Researcher: The target is a DUF3896 family protein from Robertmurraya, possibly just one domain of it: MEYKERVFVMNYDEIKHDITLKIEGLQKRLDDPDLTPSESEMIQNMIDNYQYISELAEMNHYHRGLL

The starting binder is a nanobody, numbered sequentially rather than by an antibody scheme: QVQLVESGGGLVQAGGSLRLSCAASGRTLDDYFIGWFRQAQGKEREFVATINWSNGFTYYTNSVKGRFTISRDDATNTVYLQMNSLKPEDTAIYYCAASLLRRGGSGSGPSLISYWGQGTQVTVSS

Here is the predicted structure of the unmutated complex.
């Protein structure tokens, strides 16, 4: 019974799940009251980059074949 | 307008290495994510890796993490994908893509503008 391991997991779903977890972890770090402004900016920049990758993966998923 | 030319594909034995190149021309890449997608015969095209041209941020799909490395060369406007420890499952046409998120100034909302190369074949034999 290895169907789950042989079924091709959709690239989009895997990326979206991974990015969601990464953003959640970074958002929790933003809640640290001891963060410096520089640390807070760095964490927000990381969140922004992950959100951008999520948008790119979504575009590839929904717009494949349109170009 | 951005034009992308891939090169470096070929036939390699499992465990081997290849280096793909994506040469970009037409405009500056400062706000672009440049990266790679791949499509195996009979399968959906999938994301592989990308780099933010401005700041070097990288992201990899899990199946290539630790084996593939994406990098950029500002002097030649080229992105590289170093592929190590290749597996037969990596066999695909690899497409370079450049993507820019343009934010609408008023009421339009953001849009994603993407440019694609024509692809380069990578074949990994066991």
């Amino acid at each position: 019974m290895e169907y789950k391991e042989r079924v091709f997991v959709m690239n989009y779903d895997e990326i979206k799940h991974d990015i969601t977890l990464k953003i959640e972890g970074l958002q929790k770090r933003l809640d640290d009251p001891d963060l410096t402004p520089s640390e807070s900016e760095m964490i927000q920049n990381m969140i922004d980059n992950y959100q951008y990758i999520s948008e790119l993966a979504e575009m590839n998923h929904y717009h494949r074949g349109l170009l | 307008q951005v034009q992308l030319v891939e090169s470096g594909g070929g036939l390699v034995q499992a465990g081997g290495s290849l280096r793909l190149s994506c040469a970009a021309s037409g405009r500056t890449l400062d706000d672009y994510f440049i990266g790679w997608f791949r499509q195996a015969q009979g399968k959906e095209r999938e994301f592989v890796a990308t780099i933010n041209w401005s700041n070097g941020f990288t992201y990899y799909t899990n199946s290539v993490k630790g084996r593939f490395t994406i990098s950029r060369d500002d002097a030649t406007n080229t992105v590289y994908l170093q592929m190590n420890s290749l597996k037969p499952e990596d066999t695909a046409i690899y497409y370079c893509a450049a993507s820019l998120l343009r934010r609408g100034g008023s009421g339009s909302g953001p849009s994603l503008i993407s440019y694609w190369g024509q692809g380069t074949q990578v074949t990994v034999s066991s």

How does it sit?

Modeller: Every structure and binding outcome here is computed, not measured. The binder lies against a mostly helical surface. Its CDR1 Phe33 and CDR2 Phe57 and Tyr59 gather around target Ile53, while CDR3 reaches target Tyr52, Glu55, Leu56 and Met59. The framework contributes too, with Phe37 against target Leu56 and Phe47 against target Ile15. This is our first template, the running best on which each trial is built.

Researcher: The first swap is L101Y in CDR3. The leucine packs against target Tyr52 and Glu55, and makes a backbone hydrogen bond with that tyrosine.

Modeller: It is predicted to bind better and becomes the template. Tyr101 keeps only the packing against target Tyr52. Two aromatic rings may fit together well, though the contacts alone don't explain the gain.

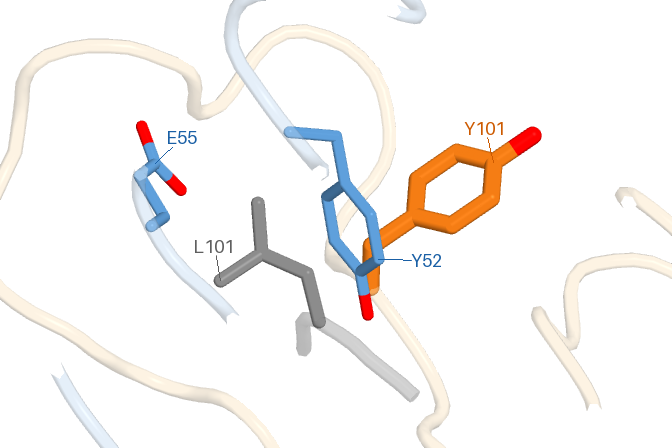
L101Y beside target Tyr52 and Glu55, with the old side chain gray, the new one orange and target residues blue. Throughout, dashed lines are the polar contacts of just the one model drawn; the description keeps to bonds found in a majority of the models.

Researcher: What about F33L with T50M? Phe33 rests on target Asn49, Tyr52 and Ile53, and CDR2 Thr50 also touches Ile53.

Modeller: The pair comes out far behind in the prediction, with no reliable placement on the target. The longer methionine may crowd target Ile53, but neither swap is isolated.

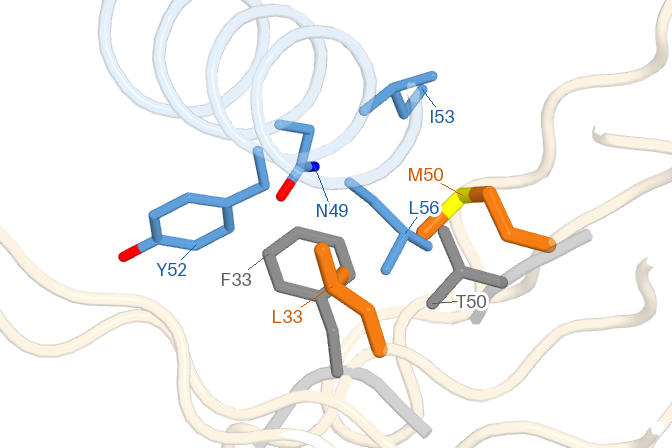
F33L and T50M near target Asn49, Tyr52, Ile53 and Leu56.

Researcher: And F33Y alone, at that same contact with target Asn49, Tyr52 and Ile53?

Modeller: The calculation disfavors it, and the pose becomes uncertain. Tyrosine adds only a hydroxyl, so this spot probably has little room for extra bulk or a polar tip.

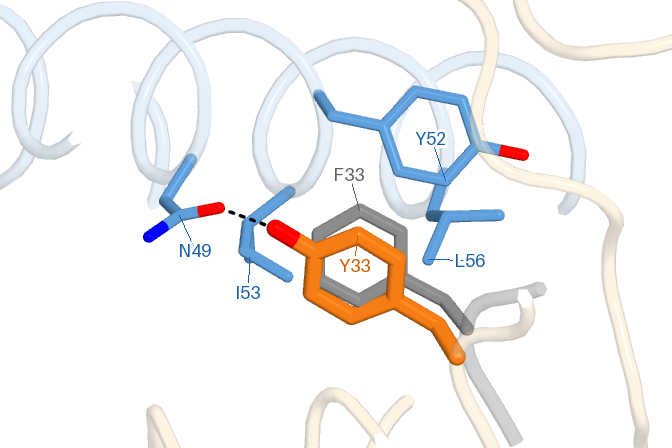
F33Y near target Asn49, Tyr52, Ile53 and Leu56.

Researcher: Take F57E with Y101H. Phe57 lies against target Asn49, Tyr50 and Ile53, and Tyr101 against target Tyr52.

Modeller: Predicted binding is much worse, and no convincing complex forms. Putting a charge on a largely hydrophobic patch is a plausible cost, though the histidine may contribute.

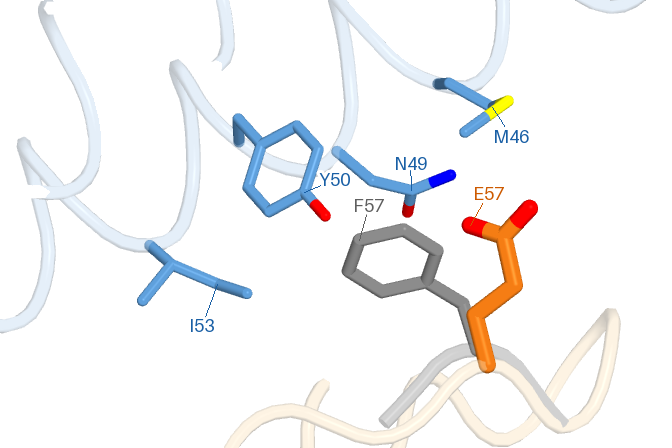
F57E overlaid on the template's pose, near target Asn49, Tyr50 and Ile53.

Researcher: Suppose F33Y comes with P110F and L112A in CDR3. Phe33 sits as before, Pro110 has no steady contact, and Leu112 touches target Tyr52, Leu56 and Met59.

Modeller: That comes out behind in the prediction, without a dependable pose. Alanine would give up much of the leucine's hydrophobic surface, but F33Y is already disfavored alone, so the other swaps are hard to judge.

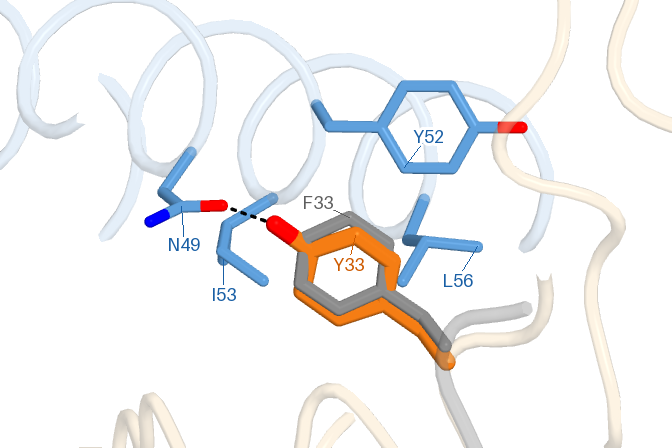
F33Y with target Asn49, Tyr52, Ile53 and Leu56.

Researcher: How about F57L and Y59S? Phe57 covers target Asn49, Tyr50 and Ile53. Tyr59 packs on target Ile15, Ile19, Lys22, Tyr50 and Ile53, and hydrogen-bonds to Asp18.

Modeller: The calculation strongly disfavors them and cannot place the binder confidently. Removing both rings probably strips away packing that bridges distant stretches of the target sequence.

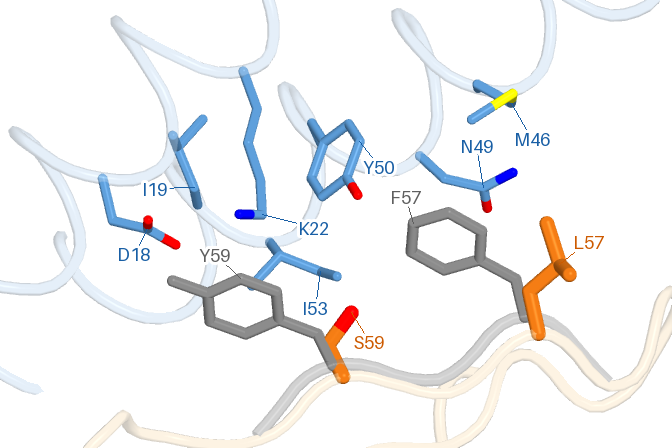
F57L and Y59S overlaid on the template's pose, near target Asp18, Ile19, Tyr50 and Ile53.

Researcher: Then F57M with S106F? Phe57 has those same partners, while CDR3 Ser106 makes no lasting contact.

Modeller: This variant is predicted to bind far worse, with its position unresolved. Methionine is hydrophobic but flexible, and may be a poor substitute for a flat ring. The added loop phenylalanine could also matter.

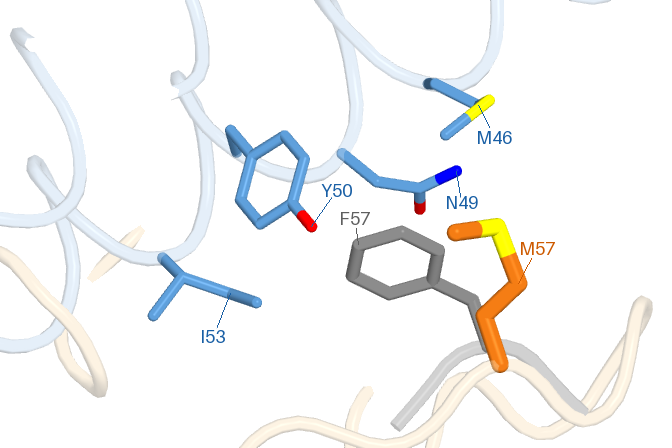
F57M overlaid on the template's pose, near target Met46, Asn49, Tyr50 and Ile53.

Researcher: Consider F33Y, P110F and S114A. Phe33 meets target Asn49, Tyr52 and Ile53, Pro110 has no regular partner, and CDR3 Ser114 grazes target Met59.

Modeller: They fall far behind in the prediction, with no trustworthy pose. The hydroxyl at binder position 33 is again a suspect, but the old contacts don't explain why this drop is larger.

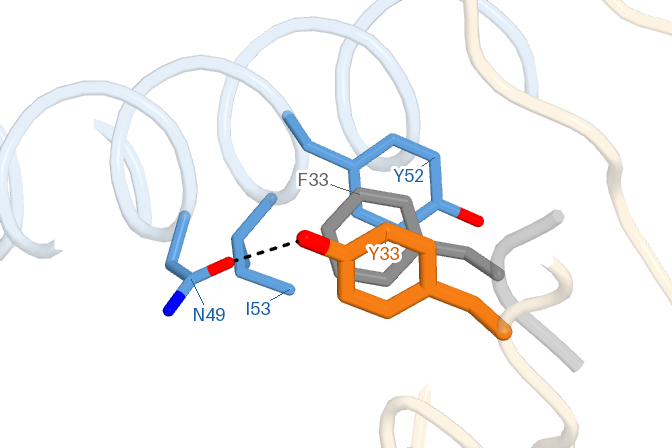
F33Y beside target Asn49, Tyr52 and Ile53.

Researcher: What of N52R and N55D in CDR2, with S114A? Binder Asn52 hydrogen-bonds to target Asn49, binder Asn55 only brushes it, and Ser114 grazes target Met59.

Modeller: The calculation favors this set, and all three swaps enter the template. Arg52 keeps the bond to target Asn49, Asp55 hydrogen-bonds to target Asn45 and Asn49, and Ala114 has no steady contact. A carboxylate accepts hydrogen bonds well from asparagine amides, which may explain the gain, though no swap is tested alone.

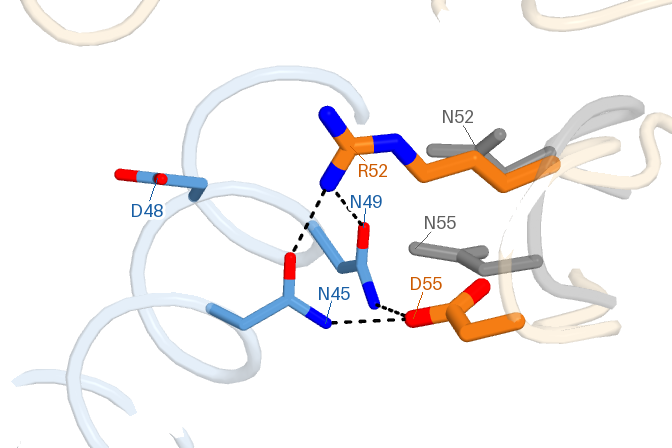
N52R and N55D near target Asn45, Asp48 and Asn49.

Researcher: Within CDR3, what about Y101R, R103Y and P110F? Tyr101 packs on target Tyr52, and the other two have no steady partners.

Modeller: The combination comes out ahead in the prediction and is the new template. Arg101 still lies against target Tyr52 and adds salt bridges to target Asp48 and Glu55. Phe110 packs on that glutamate, while Tyr103 makes no lasting contact. Arginine seems suited to an aromatic ring flanked by acids, but the credit belongs to the set.

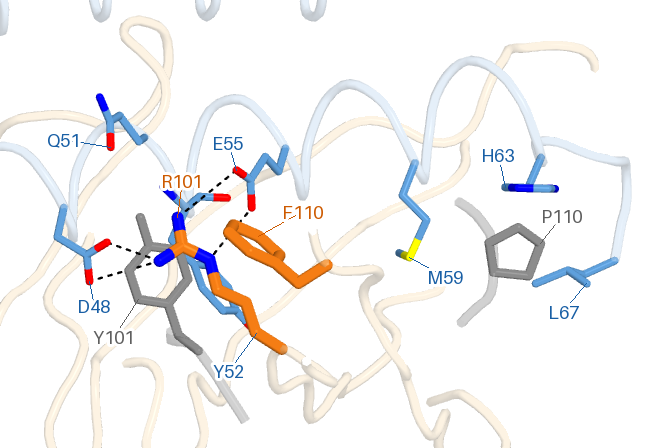
Y101R and P110F near target Asp48, Tyr52, Glu55 and Met59.

Researcher: Now F33V, R101I and F110H. Phe33 touches target Asn49, Tyr52 and Ile53, Arg101 has its salt bridges and ring contact, and Phe110 rests on target Glu55.

Modeller: Binding is predicted to be far worse, and the pose is unsettled. Isoleucine cannot form salt bridges, and valine may be too short to reach the phenylalanine's partners.

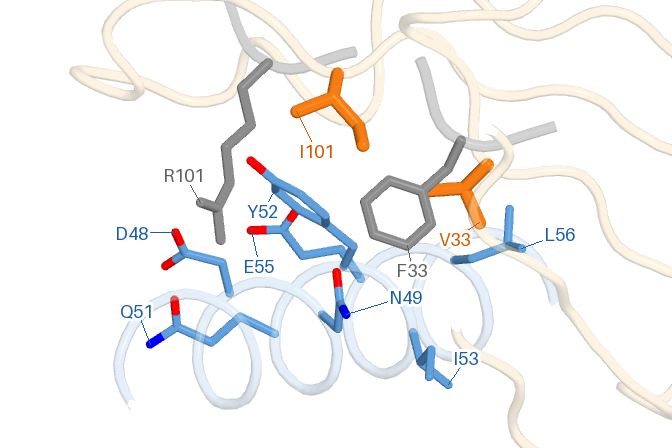
R101I and F33V near target Asp48, Tyr52, Ile53 and Glu55.

Researcher: And F57Y, S99D and L100V? Phe57 lies on target Asn49, Tyr50 and Ile53. In CDR3, Ser99 and Leu100 make backbone hydrogen bonds with target Tyr52, as does the serine's side chain.

Modeller: These are heavily disfavored by the calculation, leaving no clear binding mode. A new charge and a branched valine might disturb the loop around target Tyr52, or the hydroxyl on Tyr57 might fit poorly.

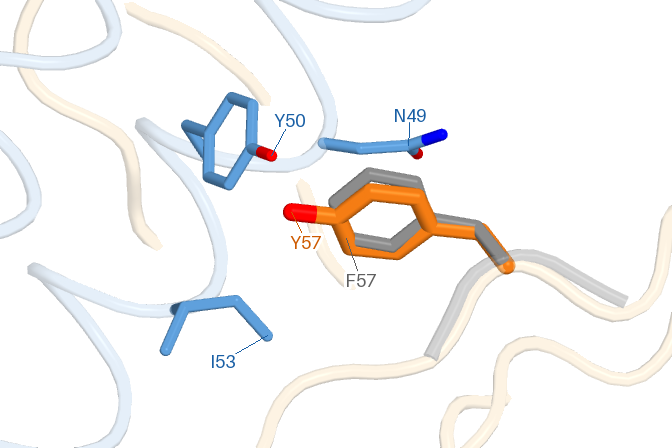
F57Y overlaid on the template's pose, near target Asn49, Tyr50 and Ile53.

Researcher: Take Y59F, L100F and R101W. Tyr59 packs on target Ile15, Ile19, Tyr50 and Ile53 and bonds to Asp18. Leu100 and Arg101 both meet target Tyr52, the arginine also pairing with target Asp48 and Glu55.

Modeller: The prediction puts them far behind, with no secure placement. The hydroxyl that bonds to target Asp18 and the charge behind the salt bridges both vanish, and added bulk apparently doesn't compensate.

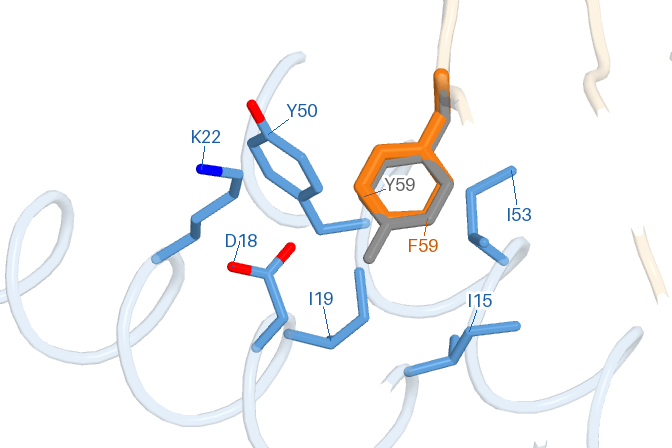
Y59F overlaid on the template's pose, near target Ile15, Asp18, Ile19 and Tyr50.

Researcher: What about Y59R alone, replacing that ring and its bond to target Asp18?

Modeller: It is predicted to bind much worse, and no firm pose emerges. Arginine could in principle pair with the aspartate, but it would put a charge among the target's isoleucines and near its Lys22. The site seems to need the ring.

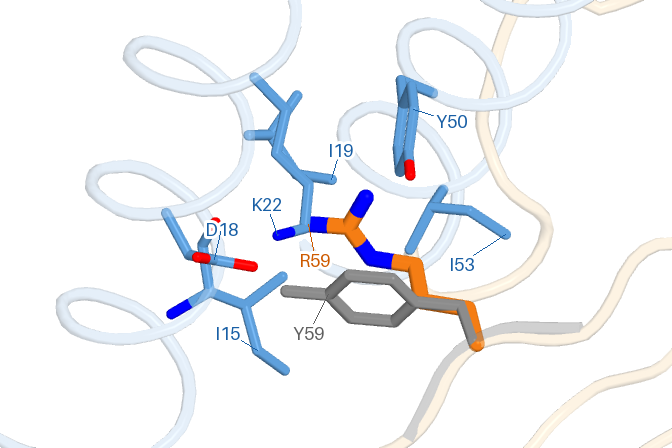
Y59R overlaid on the template's pose, near target Ile15, Asp18, Ile19 and Lys22.

Researcher: How about R101Y with R102K? Arg101 engages target Asp48, Tyr52 and Glu55, while Arg102 has no steady contact.

Modeller: The calculation disfavors this by a wide margin, and the docking is uncertain. Tyrosine serves in an earlier template, but here it costs the salt bridges. That is the likelier cause, though the lysine isn't ruled out.

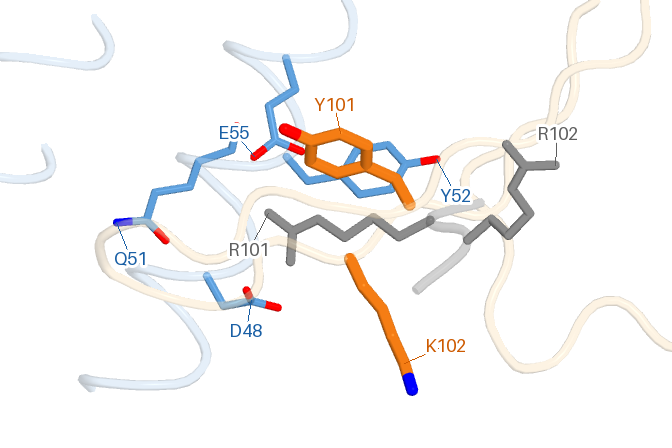
R101Y and R102K overlaid on the template's pose, near target Asp48, Tyr52 and Glu55.

Researcher: Then R101L, G104D and F110P? Arg101 has the same partners, Gly104 has no regular one, and Phe110 lies on target Glu55.

Modeller: This lands far behind in the prediction, with no credible pose. Restoring the starting leucine and proline probably forfeits the salt bridges and the ring's packing, and an aspartate may be unwelcome near an acidic surface.

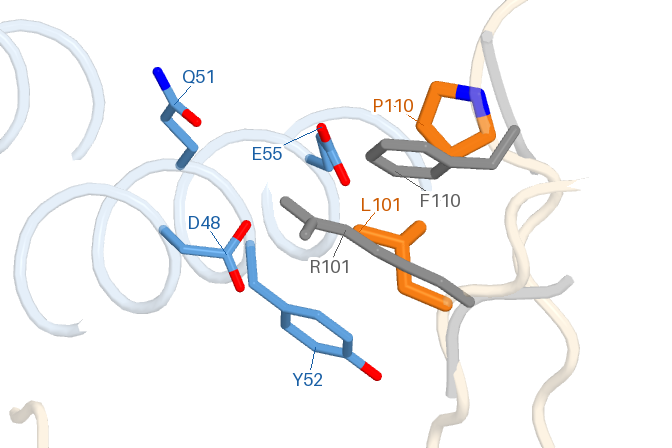
R101L and F110P overlaid on the template's pose, near target Asp48, Tyr52 and Glu55.

Researcher: What about F33L with D55E? Phe33 packs on target Asn49, Tyr52 and Ile53, and binder Asp55 now bonds only to target Asn49.

Modeller: The pair is predicted to bind better and is kept. Leu33 packs on target Tyr52, Ile53 and Leu56, and binder Glu55 reaches both target Asn45 and Asn49. Around target Tyr52, binder Asp31 gains a backbone hydrogen bond and Arg52 gains packing, while the Ser99 side-chain bond and Leu100 backbone bond disappear. Binder Thr50 regains contact with target Ile53. Leucine may suit this hydrophobic spot, and glutamate offers more reach. The earlier setback with F33L could therefore reflect T50M or the different template.

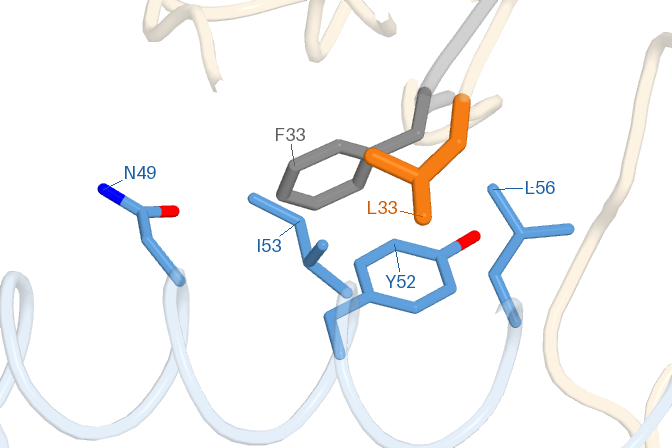
F33L near target Asn49, Tyr52, Ile53 and Leu56.

Researcher: Which design is best overall?

Modeller: That last one, which has a confidently modelled interface and is predicted to bind far better than the start. It carries F33L, N52R, N55E, L101R, R103Y, P110F and S114A: QVQLVESGGGLVQAGGSLRLSCAASGRTLDDYLIGWFRQAQGKEREFVATIRWSEGFTYYTNSVKGRFTISRDDATNTVYLQMNSLKPEDTAIYYCAASLRRYGGSGSGFSLIAYWGQGTQVTVSS

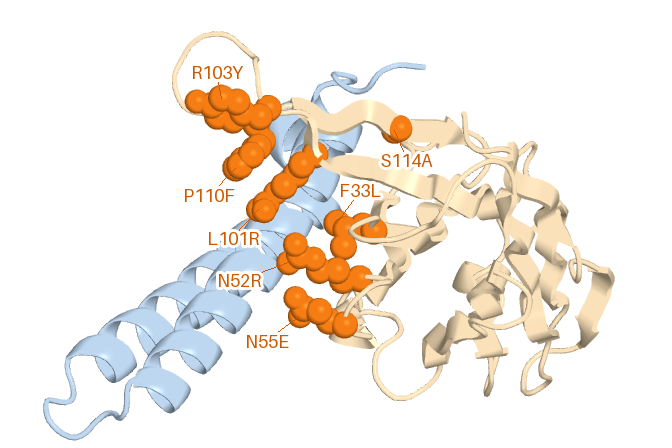
The final complex, with the target pale blue, the binder pale orange and side chains that differ from the start as orange spheres.

Researcher: So what does this target want from a binder?

Modeller: The predictions favor hydrophobic packing around target Tyr52, Ile53 and Leu56, from the binder's Leu33, Phe57 and Leu112, supported by framework Phe37 and Phe47. They favor tyrosine at binder position 59, its ring against the target's isoleucines and its hydroxyl at target Asp18.

Around that core, they favor complementary polar groups: binder Arg101 between target Asp48 and Glu55, binder Arg52 also pairing with that aspartate, and an acid at binder position 55 for target Asn45 and Asn49. Binder Phe110 adds packing against target Glu55.

The clearest things to avoid are tyrosine at binder position 33 and arginine at 59, each disfavored alone. Replacing Phe57, or removing Arg101 once it is present, is also consistently disfavored, though that evidence comes only from combined swaps.